User: The target is serine/threonine protein phosphatase 1 from the Rhizobium/Agrobacterium group.

Target sequence: MDGIPILIRKLIDRVGKRLPGQQGAISSRKVARVPDGVRVYVIGDIHGRADLLAQTFARIDAHEAAHPVEQSITVFLGDYVDRGLRSREVIDQLIERQQNPRVVALRGNHDVSMLRALLDMDVALRWLATGGRETLHAYGIVVPVDVDHDTIHTVIGLAVKRIPASHKAFLERLLPYATIGDYAFLHAGIRPGIALENQSLDDLVAIRQPFLDCAAPHDFMIVHGHTPVSAPDFRPNRINIDTGAYITGNLTCLVLEEDRQFVLRAT

Starting minibinder: MDFDFEGITAEEVREILDAAIKRAENHERLRRILKAFGISESNLKEKLERMSEEDLYDLFEEFWEVAREE

Reply: Every structure and outcome here is a computed prediction, with no binding measurements behind it.

User: The first candidate is L30K, in the binder's second helix, where the leucine rests against target I4. What happens?

Reply: Predicted affinity is much lower, and the binder has no reliable placement. A charged lysine probably suits this nonpolar contact poorly.

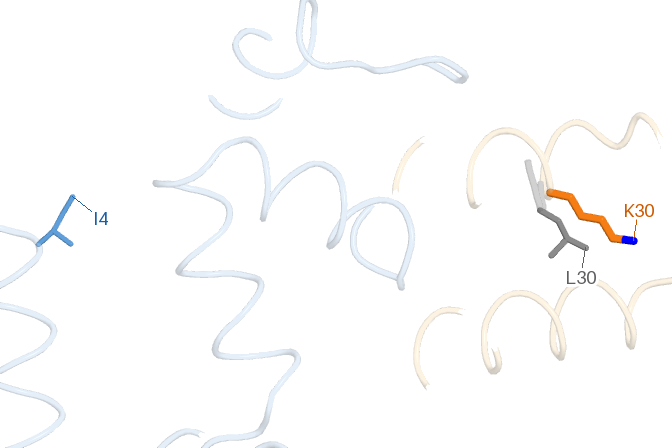
Binder swap L30K near target I4, with the old side chain gray, the new one orange and target residues blue. Dashes in these pictures mark polar contacts in a single prediction; the text follows the consensus of the predictions, so the two can differ.

User: What about F5Y with A67S? The binder's loop residue F5 touches target P228 and shares a backbone hydrogen bond with it; A67, in helix four, meets target P5 and I8.

Reply: The pair lowers predicted affinity and leaves the binding position uncertain. Both swaps add a hydroxyl at a nonpolar contact, so either could be responsible.

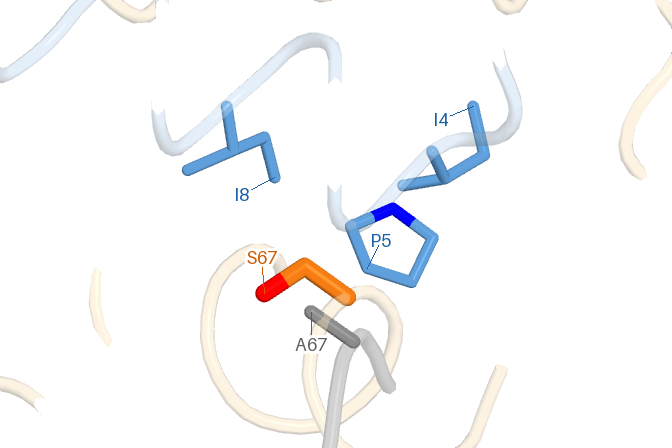
A67S beside target I4, P5 and I8.

User: Back on the starting design, how does E54W fare? This helix-four glutamate touches target A206.

Reply: Predicted affinity is much higher, making this the best design so far. The tryptophan keeps target A206 and reaches N109, V112 and V205, suggesting that its broad ring covers a largely nonpolar patch that glutamate cannot. Contacts with the target's N-terminal helix also shift.

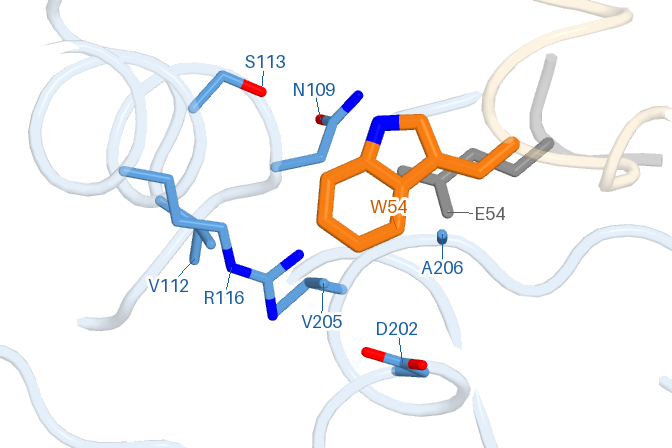
E54W among target N109, V112, V205 and A206.

User: With W54 carried forward, what does E65I do? E65, in helix four, lies against target Y246 and hydrogen-bonds to it.

Reply: Predicted affinity is about the same, so the swap is not kept. Isoleucine loses the hydrogen bond but touches target Y246 and R83, perhaps an even trade.

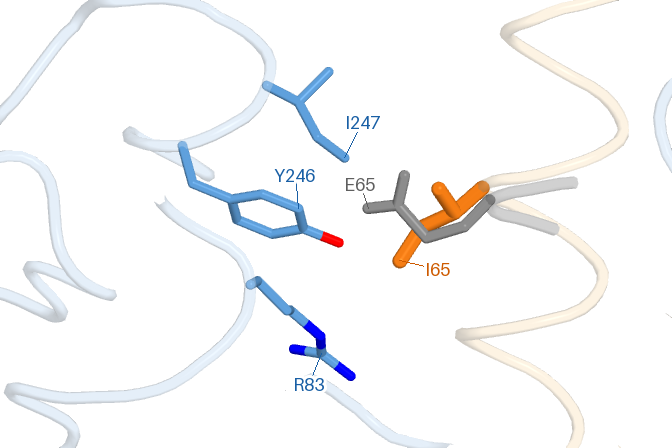
E65I near target R83, Y246 and I247.

User: And E6K with E70Q? In the binder's opening loop, E6 forms salt bridges with target R235 and R238 and a hydrogen bond with N240. At the binder's tail, E70 grazes target P5.

Reply: This candidate has much lower predicted affinity. Binder K6 pairs with target D13 instead, and binder F5 loses its backbone bond, although Q70 gains a hydrogen bond to target R9. Repulsion between lysine and the arginine pair plausibly displaces the loop, but that swap is not tested alone.

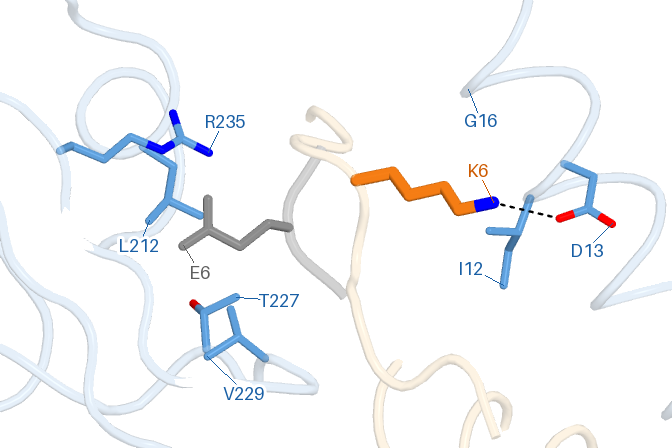
E6K with target D13, G16, V229 and R235.

User: What if A20T accompanies E70K? A20, in helix one, touches target I4, while E70 has that faint contact with target P5.

Reply: Predicted affinity falls far lower. Threonine meets target I4, L7 and I8, the lysine finds no lasting partner, and helix one's contacts rearrange. Crowding by threonine or the charge reversal might contribute; the contacts do not settle it.

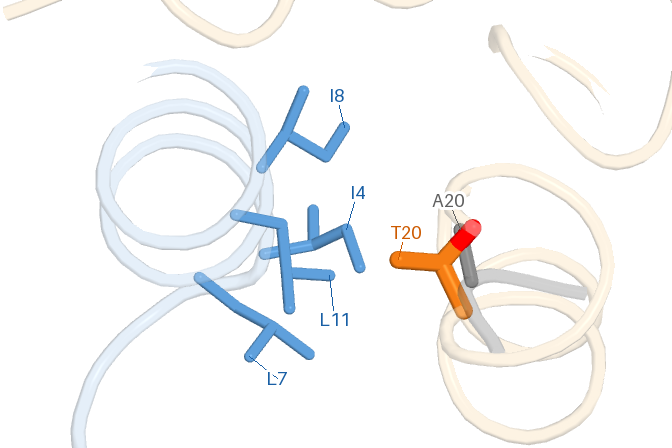
A20T beside target I4, L7, I8 and L11.

User: How about R32A, in helix two, where arginine leans on target V145?

Reply: Predicted affinity is lower. Alanine only brushes that valine, so arginine's long side chain probably supplies useful packing.

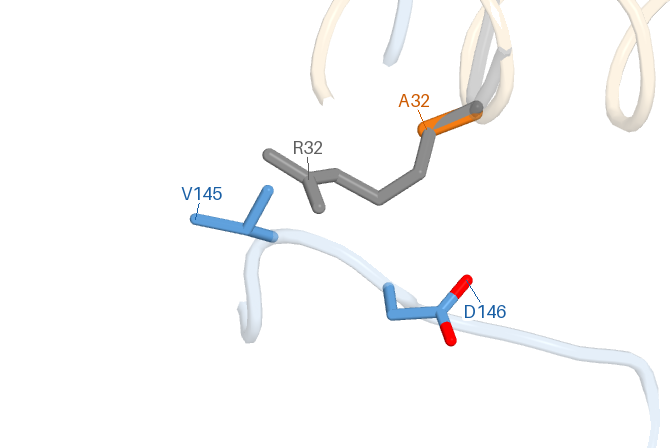
R32A near target V145 and D146.

User: What comes of F3I with Y57W? Loop residue F3 touches target P228 and G244, and Y57, in helix four, lies against target R208.

Reply: Together they give higher predicted affinity and join W54 in the best design so far. Isoleucine keeps the old contacts and adds target Y246. Tryptophan stays against target R208, while binder E62 loses its salt bridge to target R83. The gain could reflect a better loop fit, a broader ring against arginine, or both.

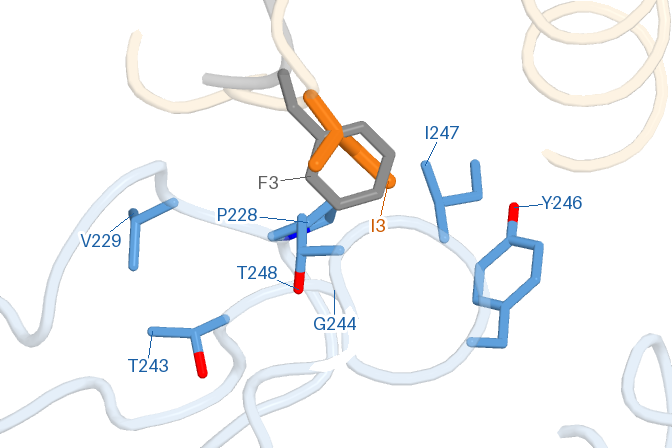
F3I among target P228, G244 and Y246.

User: From there, what does E53Q change? This helix-four glutamate has no consistent target contact.

Reply: Predicted affinity is essentially unchanged, and E53 stays. Glutamine just skims target Q209, apparently too lightly to matter.

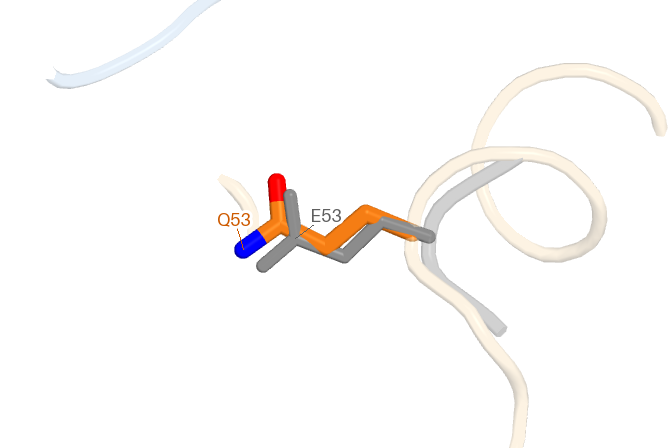
E53Q, with no target residue close enough to draw.

User: Next is I3F with E12Q. I3 meets target P228, G244 and Y246; E12, in helix one, touches target L11 and forms a salt bridge with R18. What follows?

Reply: The result is lower predicted affinity. Phenylalanine retains only target P228, and glutamine touches target V15 without the salt bridge. Either loss could matter, so this does not establish isoleucine's separate contribution.

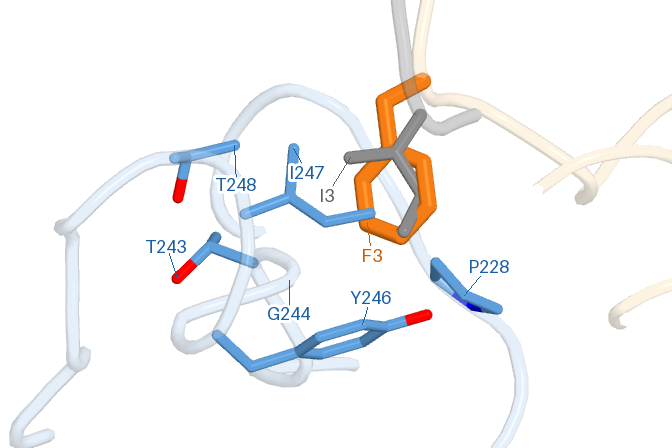
I3F beside target P228, G244 and Y246.

User: What about E6Q with V66I? E6 still pairs with target R235 and R238, close to the negative D233. V66, in helix four, has no stable target contact.

Reply: Predicted affinity holds about level, and neither swap is retained. Glutamine hydrogen-bonds to target D233, R238 and N240, while binder I66 remains unengaged. New hydrogen bonds and relief from charge repulsion may offset the lost salt bridges.

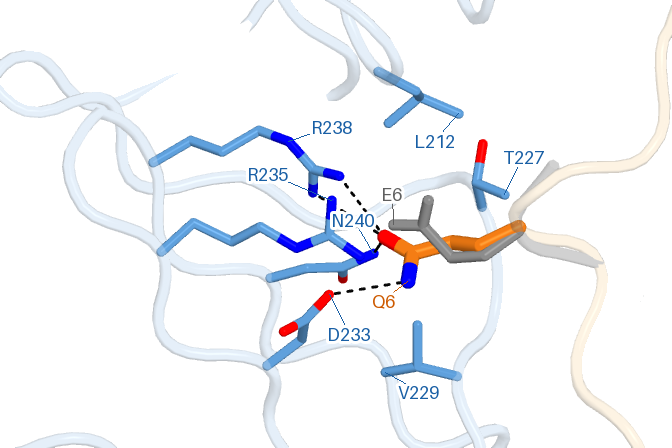
E6Q among target D233, R235, R238 and N240.

User: And A19E with E46D? A19, in helix one, lightly touches target L7; E46, in helix three, makes no regular contact.

Reply: There is little change in predicted affinity, so both are left behind. The new glutamate rests on target L11, and the aspartate finds no target partner. Both positions seem peripheral.

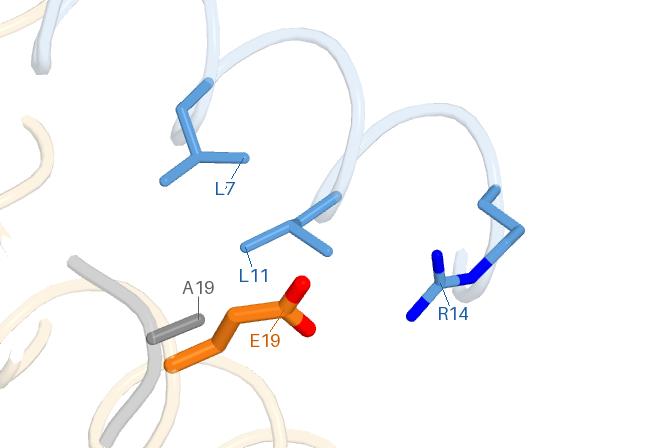
A19E near target L7, L11 and R14.

User: How do K35Q and W64V fare together? K35, in helix two, grazes target D148, while W64, in helix four, sits against target I12 and I247.

Reply: Predicted affinity comes out lower. Glutamine has no persistent contact, and valine keeps target I12 but loses I247. Valine may be too short to span both, though the lysine swap could also contribute.

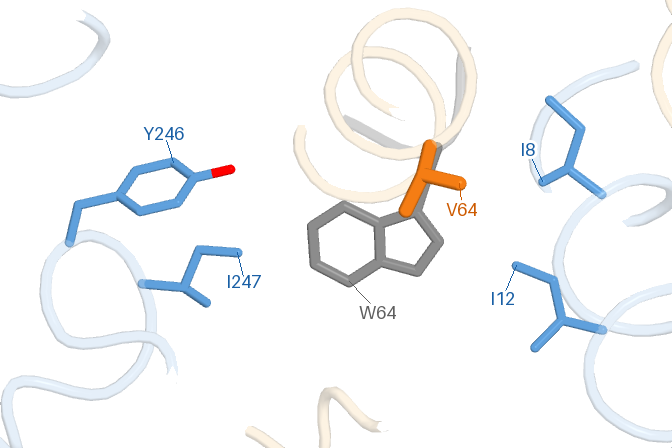
W64V with target I8, I12, Y246 and I247.

User: What about W57N with W64Y, replacing the tryptophan on target R208 and the one on target I12 and I247?

Reply: Predicted affinity is far lower, with no dependable pose from which to read contacts. Shrinking both side chains and making them more polar probably removes too much packing surface.

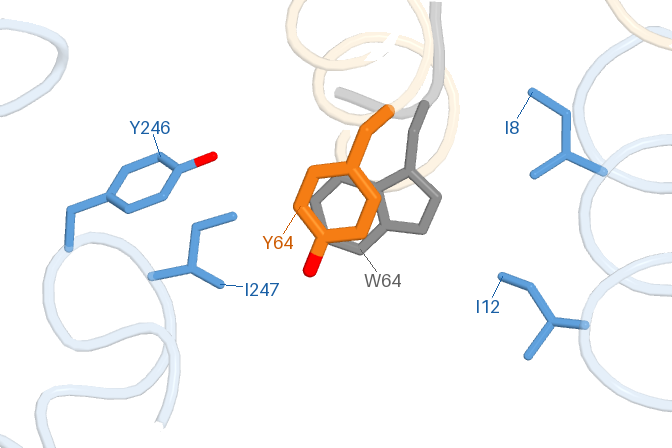
W64Y laid onto the earlier design's pose, near target I8, I12, Y246 and I247.

User: And W64M alone, at that same contact with target I12 and I247?

Reply: It lowers predicted affinity. Methionine touches target I8 and I12 but misses I247, and binder D4 loses its hydrogen bonds to target S230. This single swap suggests that tryptophan's size and shape matter beyond being nonpolar.

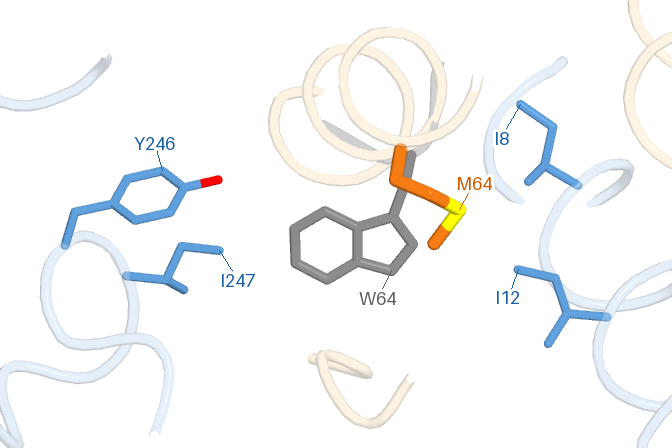
W64M beside target I8, I12, Y246 and I247.

User: What happens with I3K and F60M? I3 lies against target P228, G244 and Y246, and F60, in helix four, just reaches target L11.

Reply: This candidate's predicted affinity is much lower, and its placement is uncertain. Burying a charge at binder position 3 could be costly, or replacing phenylalanine could disturb the binder's own packing.

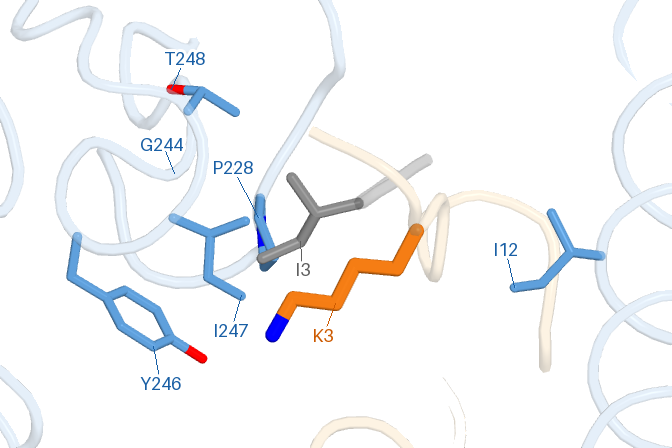
I3K laid onto the earlier design's pose, near target P228, G244 and Y246.

User: How about F5V with E61Y? F5 has its packing and backbone bond with target P228, while E61, in helix four, forms salt bridges with target R83 and R208.

Reply: These swaps leave predicted affinity far lower. Valine only brushes target Q209 and T227, and the backbone bond disappears. Tyrosine touches target R208 and P228 but cannot form salt bridges. A displaced loop and lost charge pairing are both plausible causes.

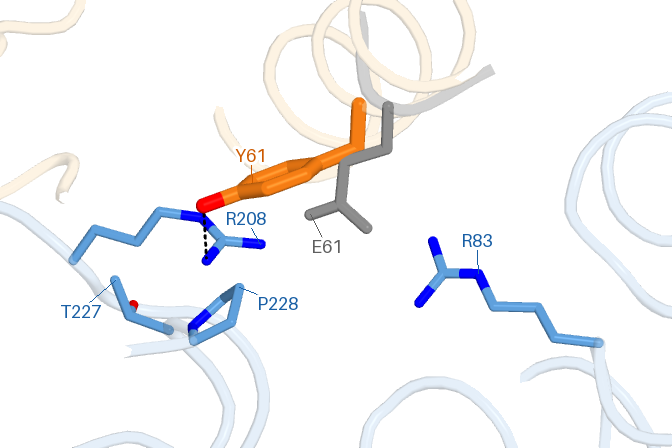
E61Y among target R83, R208, T227 and P228.

User: Which design is best overall, and what does this target want from a binder?

Reply: The best carries E54W, F3I and Y57W, with much higher predicted affinity than the start and a confidently modelled interface.

Its sequence: MDIDFEGITAEEVREILDAAIKRAENHERLRRILKAFGISESNLKEKLERMSEWDLWDLFEEFWEVAREE

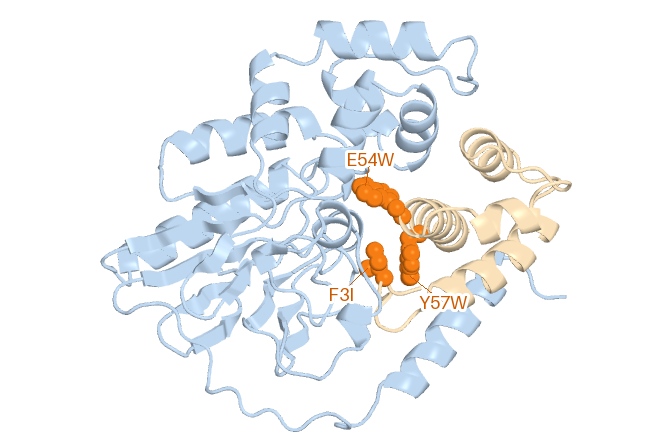
The final complex, with the target pale blue, the binder pale orange and side chains that differ from the start as orange spheres.

The predictions favor large aromatic side chains along the binder's fourth helix. W54, on the target patch around V112, V205 and A206, is the clearest single gain. W64 spans target I12 and I247, and every candidate replacing it has lower predicted affinity. W57 against target R208 and the loop's nonpolar I3 against target P228 and Y246 are supported as a pair.

In the binder's opening loop, the predictions favor keeping F5 with its backbone bond to target P228, and glutamate or glutamine at position 6, facing target R238 and N240. Elsewhere, the long R32 is preferred to alanine against target V145. The binder's acidic E12 and E61 pair with target arginines and seem worth keeping, though neither is changed alone.

The predictions argue against lysine at binder position 30 and, less certainly because the swaps come in pairs, against lysine at 3 or 6 and added hydroxyls at 5, 20 or 67. Binder positions 19, 46, 53, 65 and 66 tolerate the swaps tried, with no clear gain in predicted affinity.